The surface this minibinder covers is a stretch of β-sheet, with an exposed edge strand and a helix alongside. It belongs to the large ribosomal subunit protein uL18 from the Patescibacteria group.

The target's sequence: MLKRYFNSQQRRKVSTRMKIKKHSVLPRLSVFRSNKYMSAQIIDDKKGVTIAGARDKSAETVGTQIATAAIKAGIKKIVFDRGSYQYHGRVKQLADAARKAGLKF

The starting binder, 89 residues long: SPVLKALDPDEILRRMQRAFPDEEREGLVRLYKVEVRESDHPDYLLLVVTFSIRGGRPRRWLIAASKKGATNASVAKSGVGMIRDILNN

Here is the predicted structure of the unmutated complex.
């Protein structure tokens, strides 16, 4: 159902996620950006389940929060999944904060 | 922590369940349990949510939320927002 809404942004997102899923045994740090919020989740692709999440207006806060939750769940090493977003701005701020808070990627 | 002692996990769960009445009826989301725990970070608490999606087995998710100004309502709202983002991904 969700794949029926393919535009260029969604196509890049699907393609990036398919490549990551095929080659990674590490949990994936997936990000979502809306006008008001940033969200992040840690996903175990082998089981297709989310392990941890964080959501806030500040990308830096989400980065620190997701790292805090992931580490509490026993996860320190992940693969960063920017989806269809460019690695810039709020997406980069989130990733930088997550690294600073102890995630390895 | 005084903040965590003031929070009521059962009330947080009830508030979150009220946000998903149709999804629970349809079996898309089922919320079973909420716990509130300390994190290793002084500014955040961990909301531990046990829930299932599409009739799958229950899973535990750790959701970080701000301690500052935390209430049952604000923590529940954070949990609902996170679940909605996951469902709409």
């Amino acid at each position: 159902m969700l794949k029926r809404y393919f535009n260029s942004q969604q196509r890049r997102k699907v393609s990036t996620r398919m490549k990551i899923k095929k080659h990674s045994v590490l949990p994936r740090l997936s990000v979502f950006r809306s006008n008001k919020y940033m969200s992040a989740q840690i996903i175990d692709d082998k089981k297709g389940v989310t392990i941890a999440g964080a959501r806030d207006k500040s990308a830096e806060t989400v980065g620190t929060q997701i790292a805090t939750a992931a580490i509490k769940a026993g996860i320190k090493k992940i693969v960063f999944d920017r989806g269809s977003y460019q690695y810039h701005g709020r997406v980069k701020q989130l990733a930088d904060a997550a690294r600073k808070a102890g995630l390895k990627f | 922590s005084p903040v965590l002692k003031a929070l009521d996990p059962d009330e947080i769960l009830r508030r979150m369940q009220r946000a998903f009445p149709d999804e629970e009826r349809e079996g898309l989301v089922r919320l079973y349990k909420v716990e509130v725990r300390e994190s290793d970070h002084p500014d955040y608490l961990l909301l531990v949510v046990t829930f299932s999606i599409r009739g799958g087995r229950p899973r535990r998710w750790l959701i970080a939320a701000s301690k500052k100004g935390a209430t049952n309502a604000s923590v529940a709202k954070s949990g609902v927002g996170m679940i909605r983002d996951i469902l709409n991904n």

Every structure and binding effect described here is computed rather than measured. Each variant is made from, and compared with, the best design so far, called the parent. Edits are always to the binder.

What does Ser39→Thr/Arg60→Trp/Gly81→Glu do at three positions that only graze the target's Thr68, Ile51 and Arg55, respectively? The combination is computed to be strongly unfavorable, and no reliable bound arrangement emerges. Such faint starting contacts do not explain the loss.

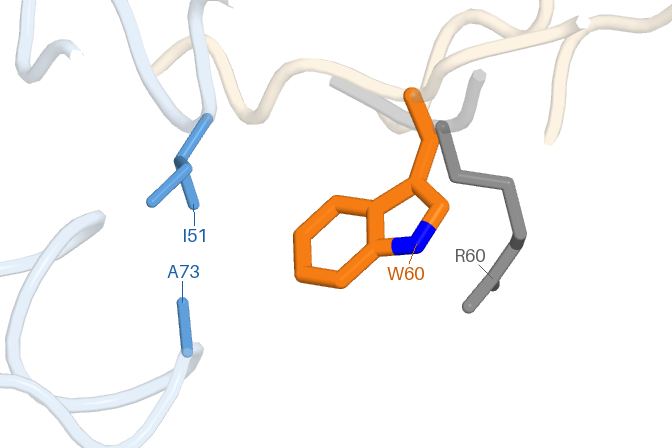
Arg60→Trp overlaid on the parent's pose, with the old side chain gray, the new one orange, and target Ile51 and Ala73 blue. Throughout, dashed lines are the polar contacts of just the one model drawn; a bond that most other predictions lack is treated as absent in the text.

The binder's Leu46, on strand 2, rests against Ala69 and Lys72 of the target helix, while its Arg59, on strand 3, meets target Val49. How does Leu46→Phe/Arg59→Ile fare? This pair is computed to be highly unfavorable, leaving the binder's placement uncertain. A rigid ring may crowd the helix, though either edit could be responsible.

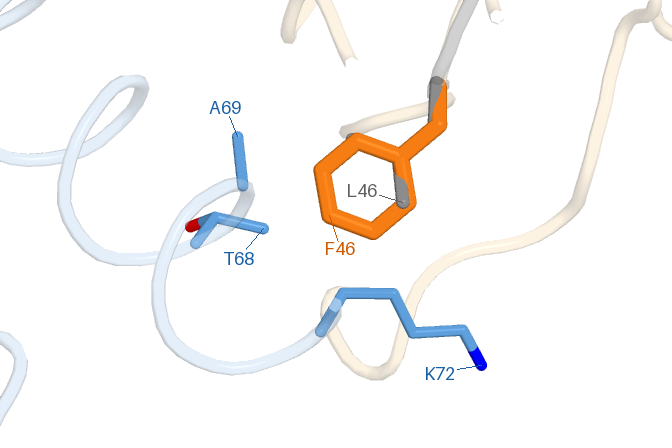
Leu46→Phe on the parent's pose, beside target Thr68, Ala69 and Lys72.

What about Ala64→Val/Asn89→Phe? Ala64, on strand 3, shares a backbone hydrogen bond with target Gly53 and touches target Gln65, and the terminal Asn89 hydrogen-bonds to target Lys13. The result is computed to be unfavorable. The binder docks differently, with Val64 against target Lys72 and Ala73, and Phe89 against target Arg55. Branched valine may not fit where alanine sat, but its effect is not isolated.

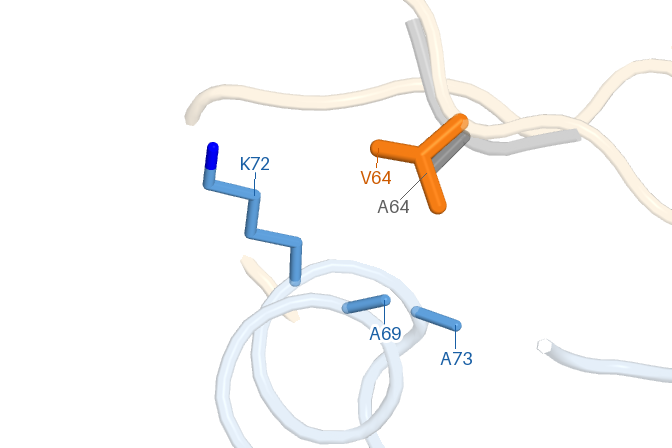
Ala64→Val, with the parent overlaid on the variant's pose, near target Ala69, Lys72 and Ala73.

Asp85, on the binder's helix 4, lies against target Phe32 and Ser39, hydrogen-bonds to that serine and forms a salt bridge with target Arg55. What follows from Asp85→Met? On its own, the edit is computed to be strongly unfavorable, with no credible complex. Methionine is uncharged and a poor hydrogen-bond partner, so the likely cause is the loss of both polar links.

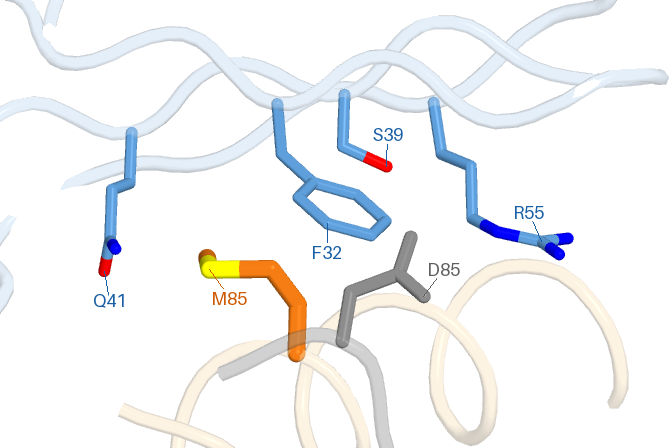
Asp85→Met on the parent's pose, among target Phe32, Ser39, Gln41 and Arg55.

How does Tyr44→Leu play out, where the strand 2 tyrosine lies across Thr61, Thr64 and Gln65 of the target helix? The swap is computed to be unfavorable. Leucine touches target Gln65 and Thr68 but gives up the other two threonines, suggesting that a flat ring covers this surface better.

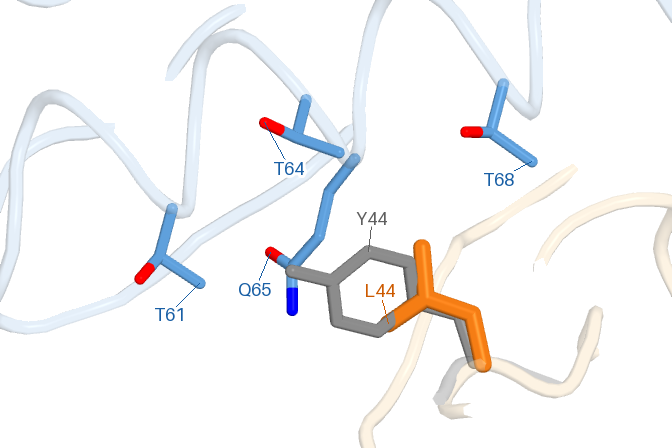
Tyr44→Leu alongside target Thr61, Thr64, Gln65 and Thr68.

What if that tyrosine changes along with two loop residues, in Glu38→Gln/His41→Asn/Tyr44→Trp? Glu38 brushes target Lys72, and His41 leans on target Thr68. Together the edits are computed to be very unfavorable, and the binder finds no dependable position. Tryptophan may be too large, or the histidine contact may be missed; this variant cannot separate the causes.

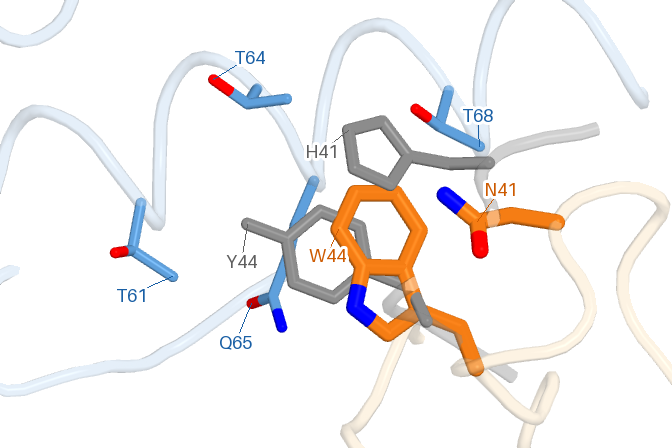
Tyr44→Trp and His41→Asn with target Thr61, Thr64, Gln65 and Thr68.

What does Leu46→Tyr do alone, replacing the leucine that meets target Ala69 and Lys72? It is computed to be strongly unfavorable, yielding no trustworthy docking. Taken with the earlier phenylalanine variant, this suggests there is too little room here for an aromatic ring.

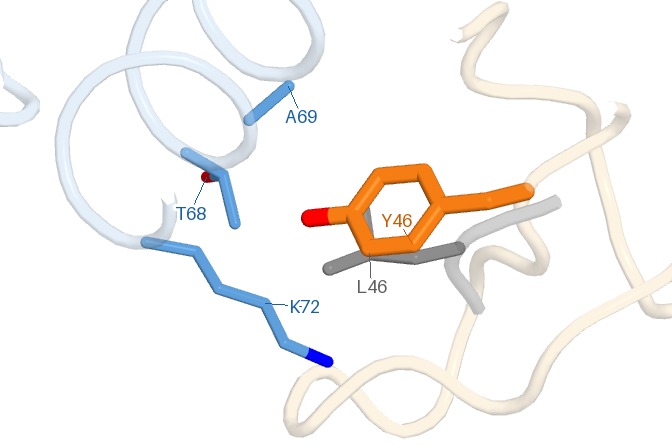
Leu46→Tyr next to target Thr68, Ala69 and Lys72.

And Glu38→Asp, which shortens a loop side chain in glancing contact with target Lys72? Although it keeps the charge, the edit is computed to be unfavorable. Aspartate skims the same lysine, so the contacts offer no clear explanation.

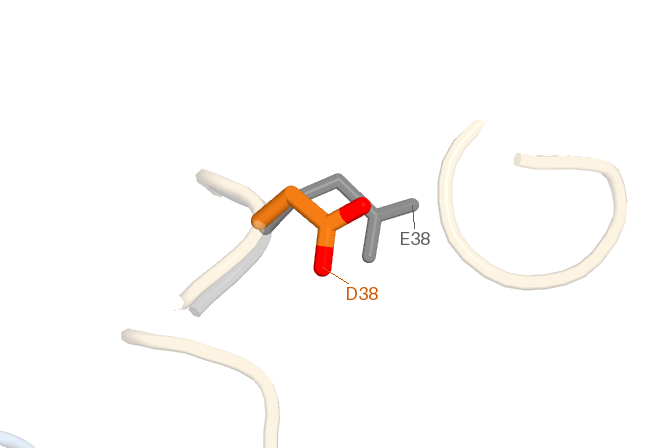
Glu38→Asp, with no target residue near enough to draw.

Trp61, on the binder's strand 3, sits against target Thr50 and hydrogen-bonds to its backbone. What happens with Trp61→Lys? The change is computed to be heavily unfavorable, and no convincing complex forms. A flexible, charged side chain probably cannot supply the nonpolar cover this part of the sheet needs.

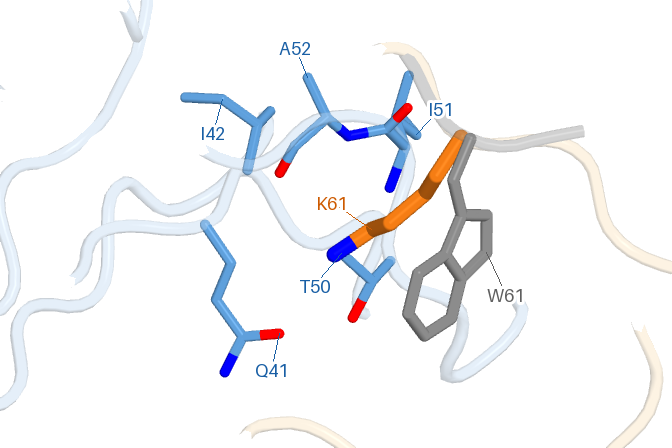
Trp61→Lys on the parent's pose, near target Gln41, Thr50, Ile51 and Ala52.

How about Trp61→Asn/Ile63→Ser/Gly81→Tyr, which replaces that tryptophan and two residues that scarcely reach target Gly53 and Arg55, respectively? This set is computed to be strongly unfavorable, with the binding position unresolved. Losing two hydrophobic side chains from strand 3 is a plausible cause, though added bulk on helix 4 may contribute.

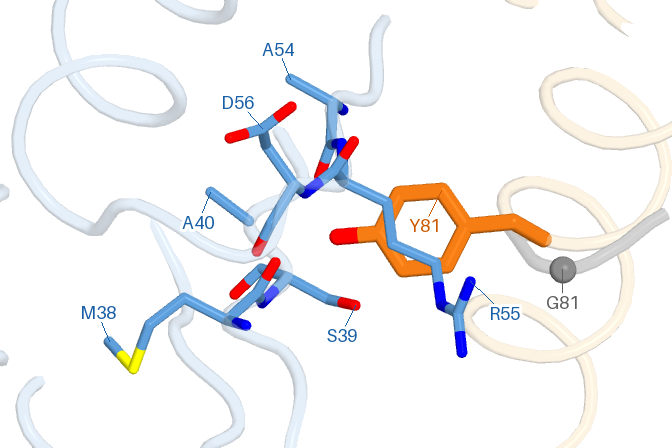
Gly81→Tyr on the parent's pose, near target Ser39, Ala54, Arg55 and Asp56.

What comes of Leu46→Ile/Phe51→Arg/Ala65→Met? In the binder, Leu46 meets target Ala69 and Lys72, Phe51 on strand 2 has no consistent target partner, and Ala65 on strand 3 grazes target Gln65. The trio is computed to be strongly favorable and becomes the parent.

Ile46 keeps the contact with target Ala69, while Arg51 and Met65 lightly touch target Thr50 and Gln65. The binder's Arg59 also comes near the similarly charged target Lys47. These contacts hardly explain so large a gain. Isoleucine's preference for β-strands might help the binder's own fold, but no single edit can take the credit.

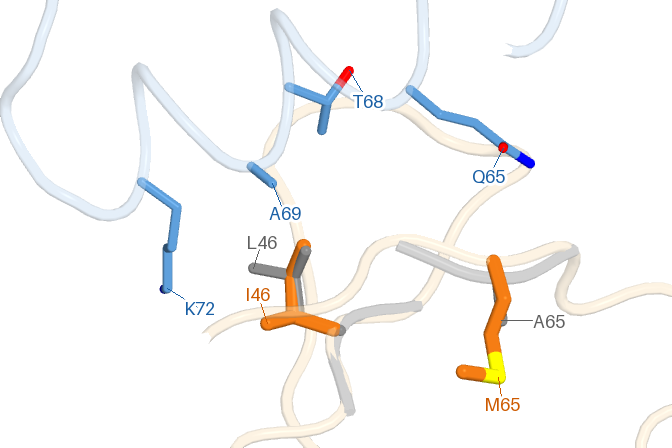
Leu46→Ile and Ala65→Met with target Gln65, Thr68, Ala69 and Lys72.

In this parent, Ile46 contacts target Ala69 and Trp61 contacts target Thr50. Where does Ile46→Glu/Trp61→Ser lead? The outcome is computed to be very unfavorable, without a well-defined complex. Both edits make a hydrophobic contact residue polar, which probably weakens packing against helix and sheet, though their shares are unknown.

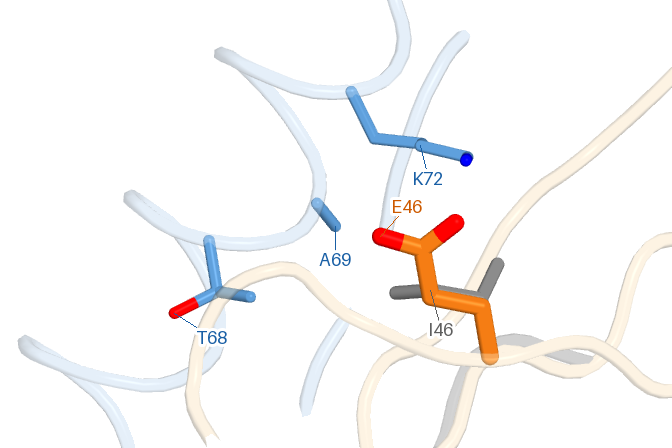
Ile46→Glu on the parent's pose, beside target Thr68, Ala69 and Lys72.

What does a neutral amide do in Asp85→Gln, where the aspartate hydrogen-bonds to target Ser39 and pairs with target Arg55? The substitution is computed to be strongly unfavorable. Glutamine lies against target Phe32 and Ser39, and binder Leu62 picks up target Ala52, but the hydrogen bond and salt bridge disappear. As with methionine, the missing carboxylate is the likely reason.

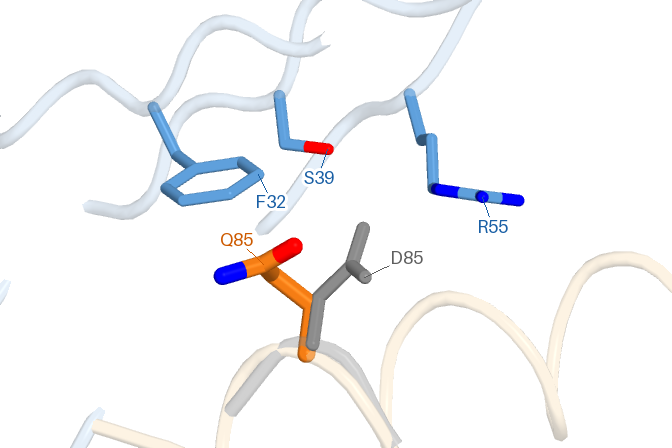
Asp85→Gln among target Phe32, Ser39 and Arg55.

The parent's Tyr44 now covers target Thr64, Gln65 and Thr68, and its Asn89 just reaches target Phe32. How does Tyr44→Phe/Asn89→Trp compare? The pair is computed to be favorable, and both edits carry forward.

Phe44 keeps those helix contacts and adds target Thr61. Trp89 hydrogen-bonds to target Ser30 and spreads over that residue and the target's Val31, Phe32, Ser39, Ala40 and Gln41. Binder Asp85 also regains contact with target Phe32. A broad indole ring covering the sheet is an appealing explanation, although neither edit is tested alone.

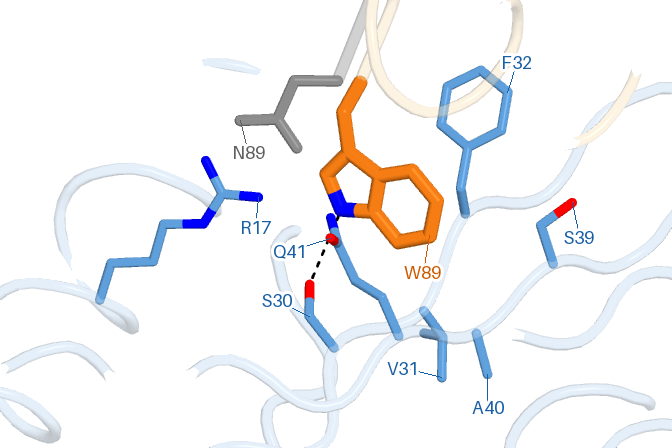
Asn89→Trp with target Ser30, Val31, Phe32, Ser39, Ala40 and Gln41.

What is the effect of Trp61→Leu, now that the tryptophan rests on target Thr50 and Ala52? This edit is computed to be favorable and joins the parent. Leucine holds both contacts, while binder Ile86 shifts from target Gln41 to Thr50. Given the lysine result, the site seems to need hydrophobic character rather than a large ring, and a smaller side chain may let its neighbors settle.

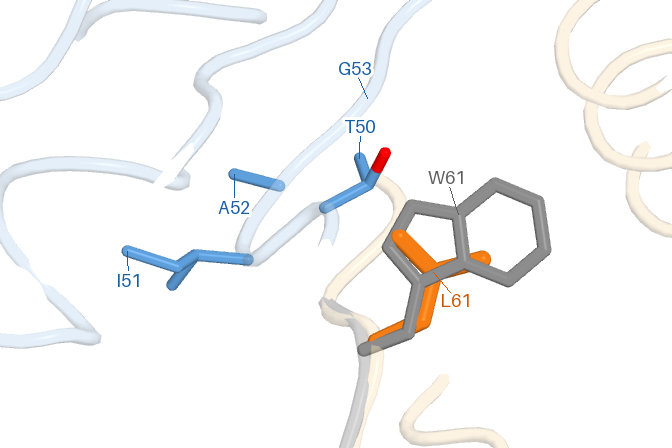
Trp61→Leu beside target Thr50, Ile51, Ala52 and Gly53.

And Ile46→Gln/Trp89→Val, which alters the isoleucine on target Ala69 and the tryptophan on the sheet around target Phe32? The double edit is computed to be highly unfavorable. Gln46 touches target Lys72 instead, Val89 only brushes target Gln41, and binder Leu62 loses target Ala73. Reduced packing in both regions probably contributes.

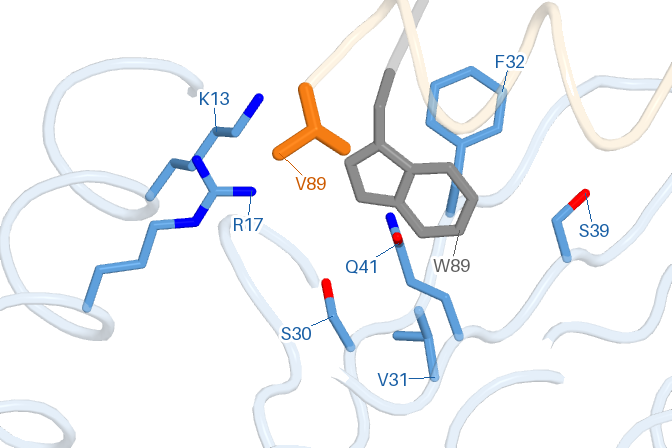
Trp89→Val near target Ser30, Val31, Phe32, Ser39 and Gln41.

The best design overall therefore carries Tyr44→Phe/Leu46→Ile/Phe51→Arg/Trp61→Leu/Ala65→Met/Asn89→Trp. Relative to the start, it is computed to be strongly favorable, and its interface is predicted with confidence.

Its sequence: SPVLKALDPDEILRRMQRAFPDEEREGLVRLYKVEVRESDHPDFLILVVTRSIRGGRPRRLLIAMSKKGATNASVAKSGVGMIRDILNW

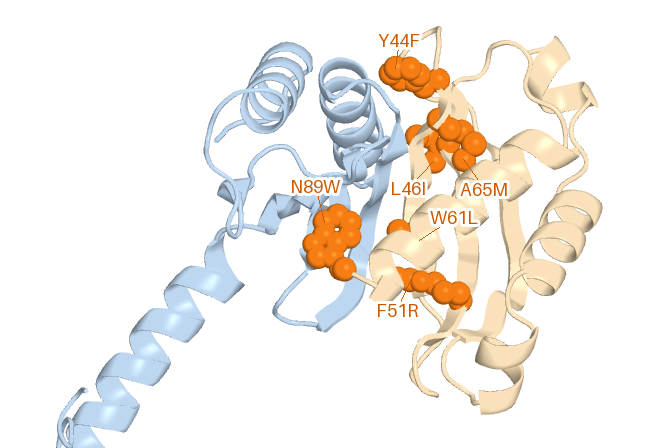
The whole final complex, with the target pale blue, the binder pale orange and side chains that differ from the start as orange spheres.

So what does this target want from a binder? The predictions favor a strand that extends its sheet, with the backbones of binder Leu62 and Ala64 hydrogen-bonded to the target's edge at Ile51 and Gly53. Facing the target helix, they favor a single aromatic ring at binder position 44 and a compact aliphatic side chain at 46. Over the sheet, they favor leucine at binder position 61, aspartate at 85 to engage target Ser39 and Arg55, and probably tryptophan at 89. Binder Arg51, which hydrogen-bonds to the backbone of target Thr50 in the final model, is supported only as part of a group of edits, as is Met65.

The clearest things to avoid in the binder, judging from single edits, are tyrosine at 46, lysine at 61 and loss of the carboxylate at 85, with smaller predicted costs for leucine at 44 and aspartate at 38. Other polar residues at 46 or 61, and valine at 64 or 89, also look unpromising, though they appear only in combinations.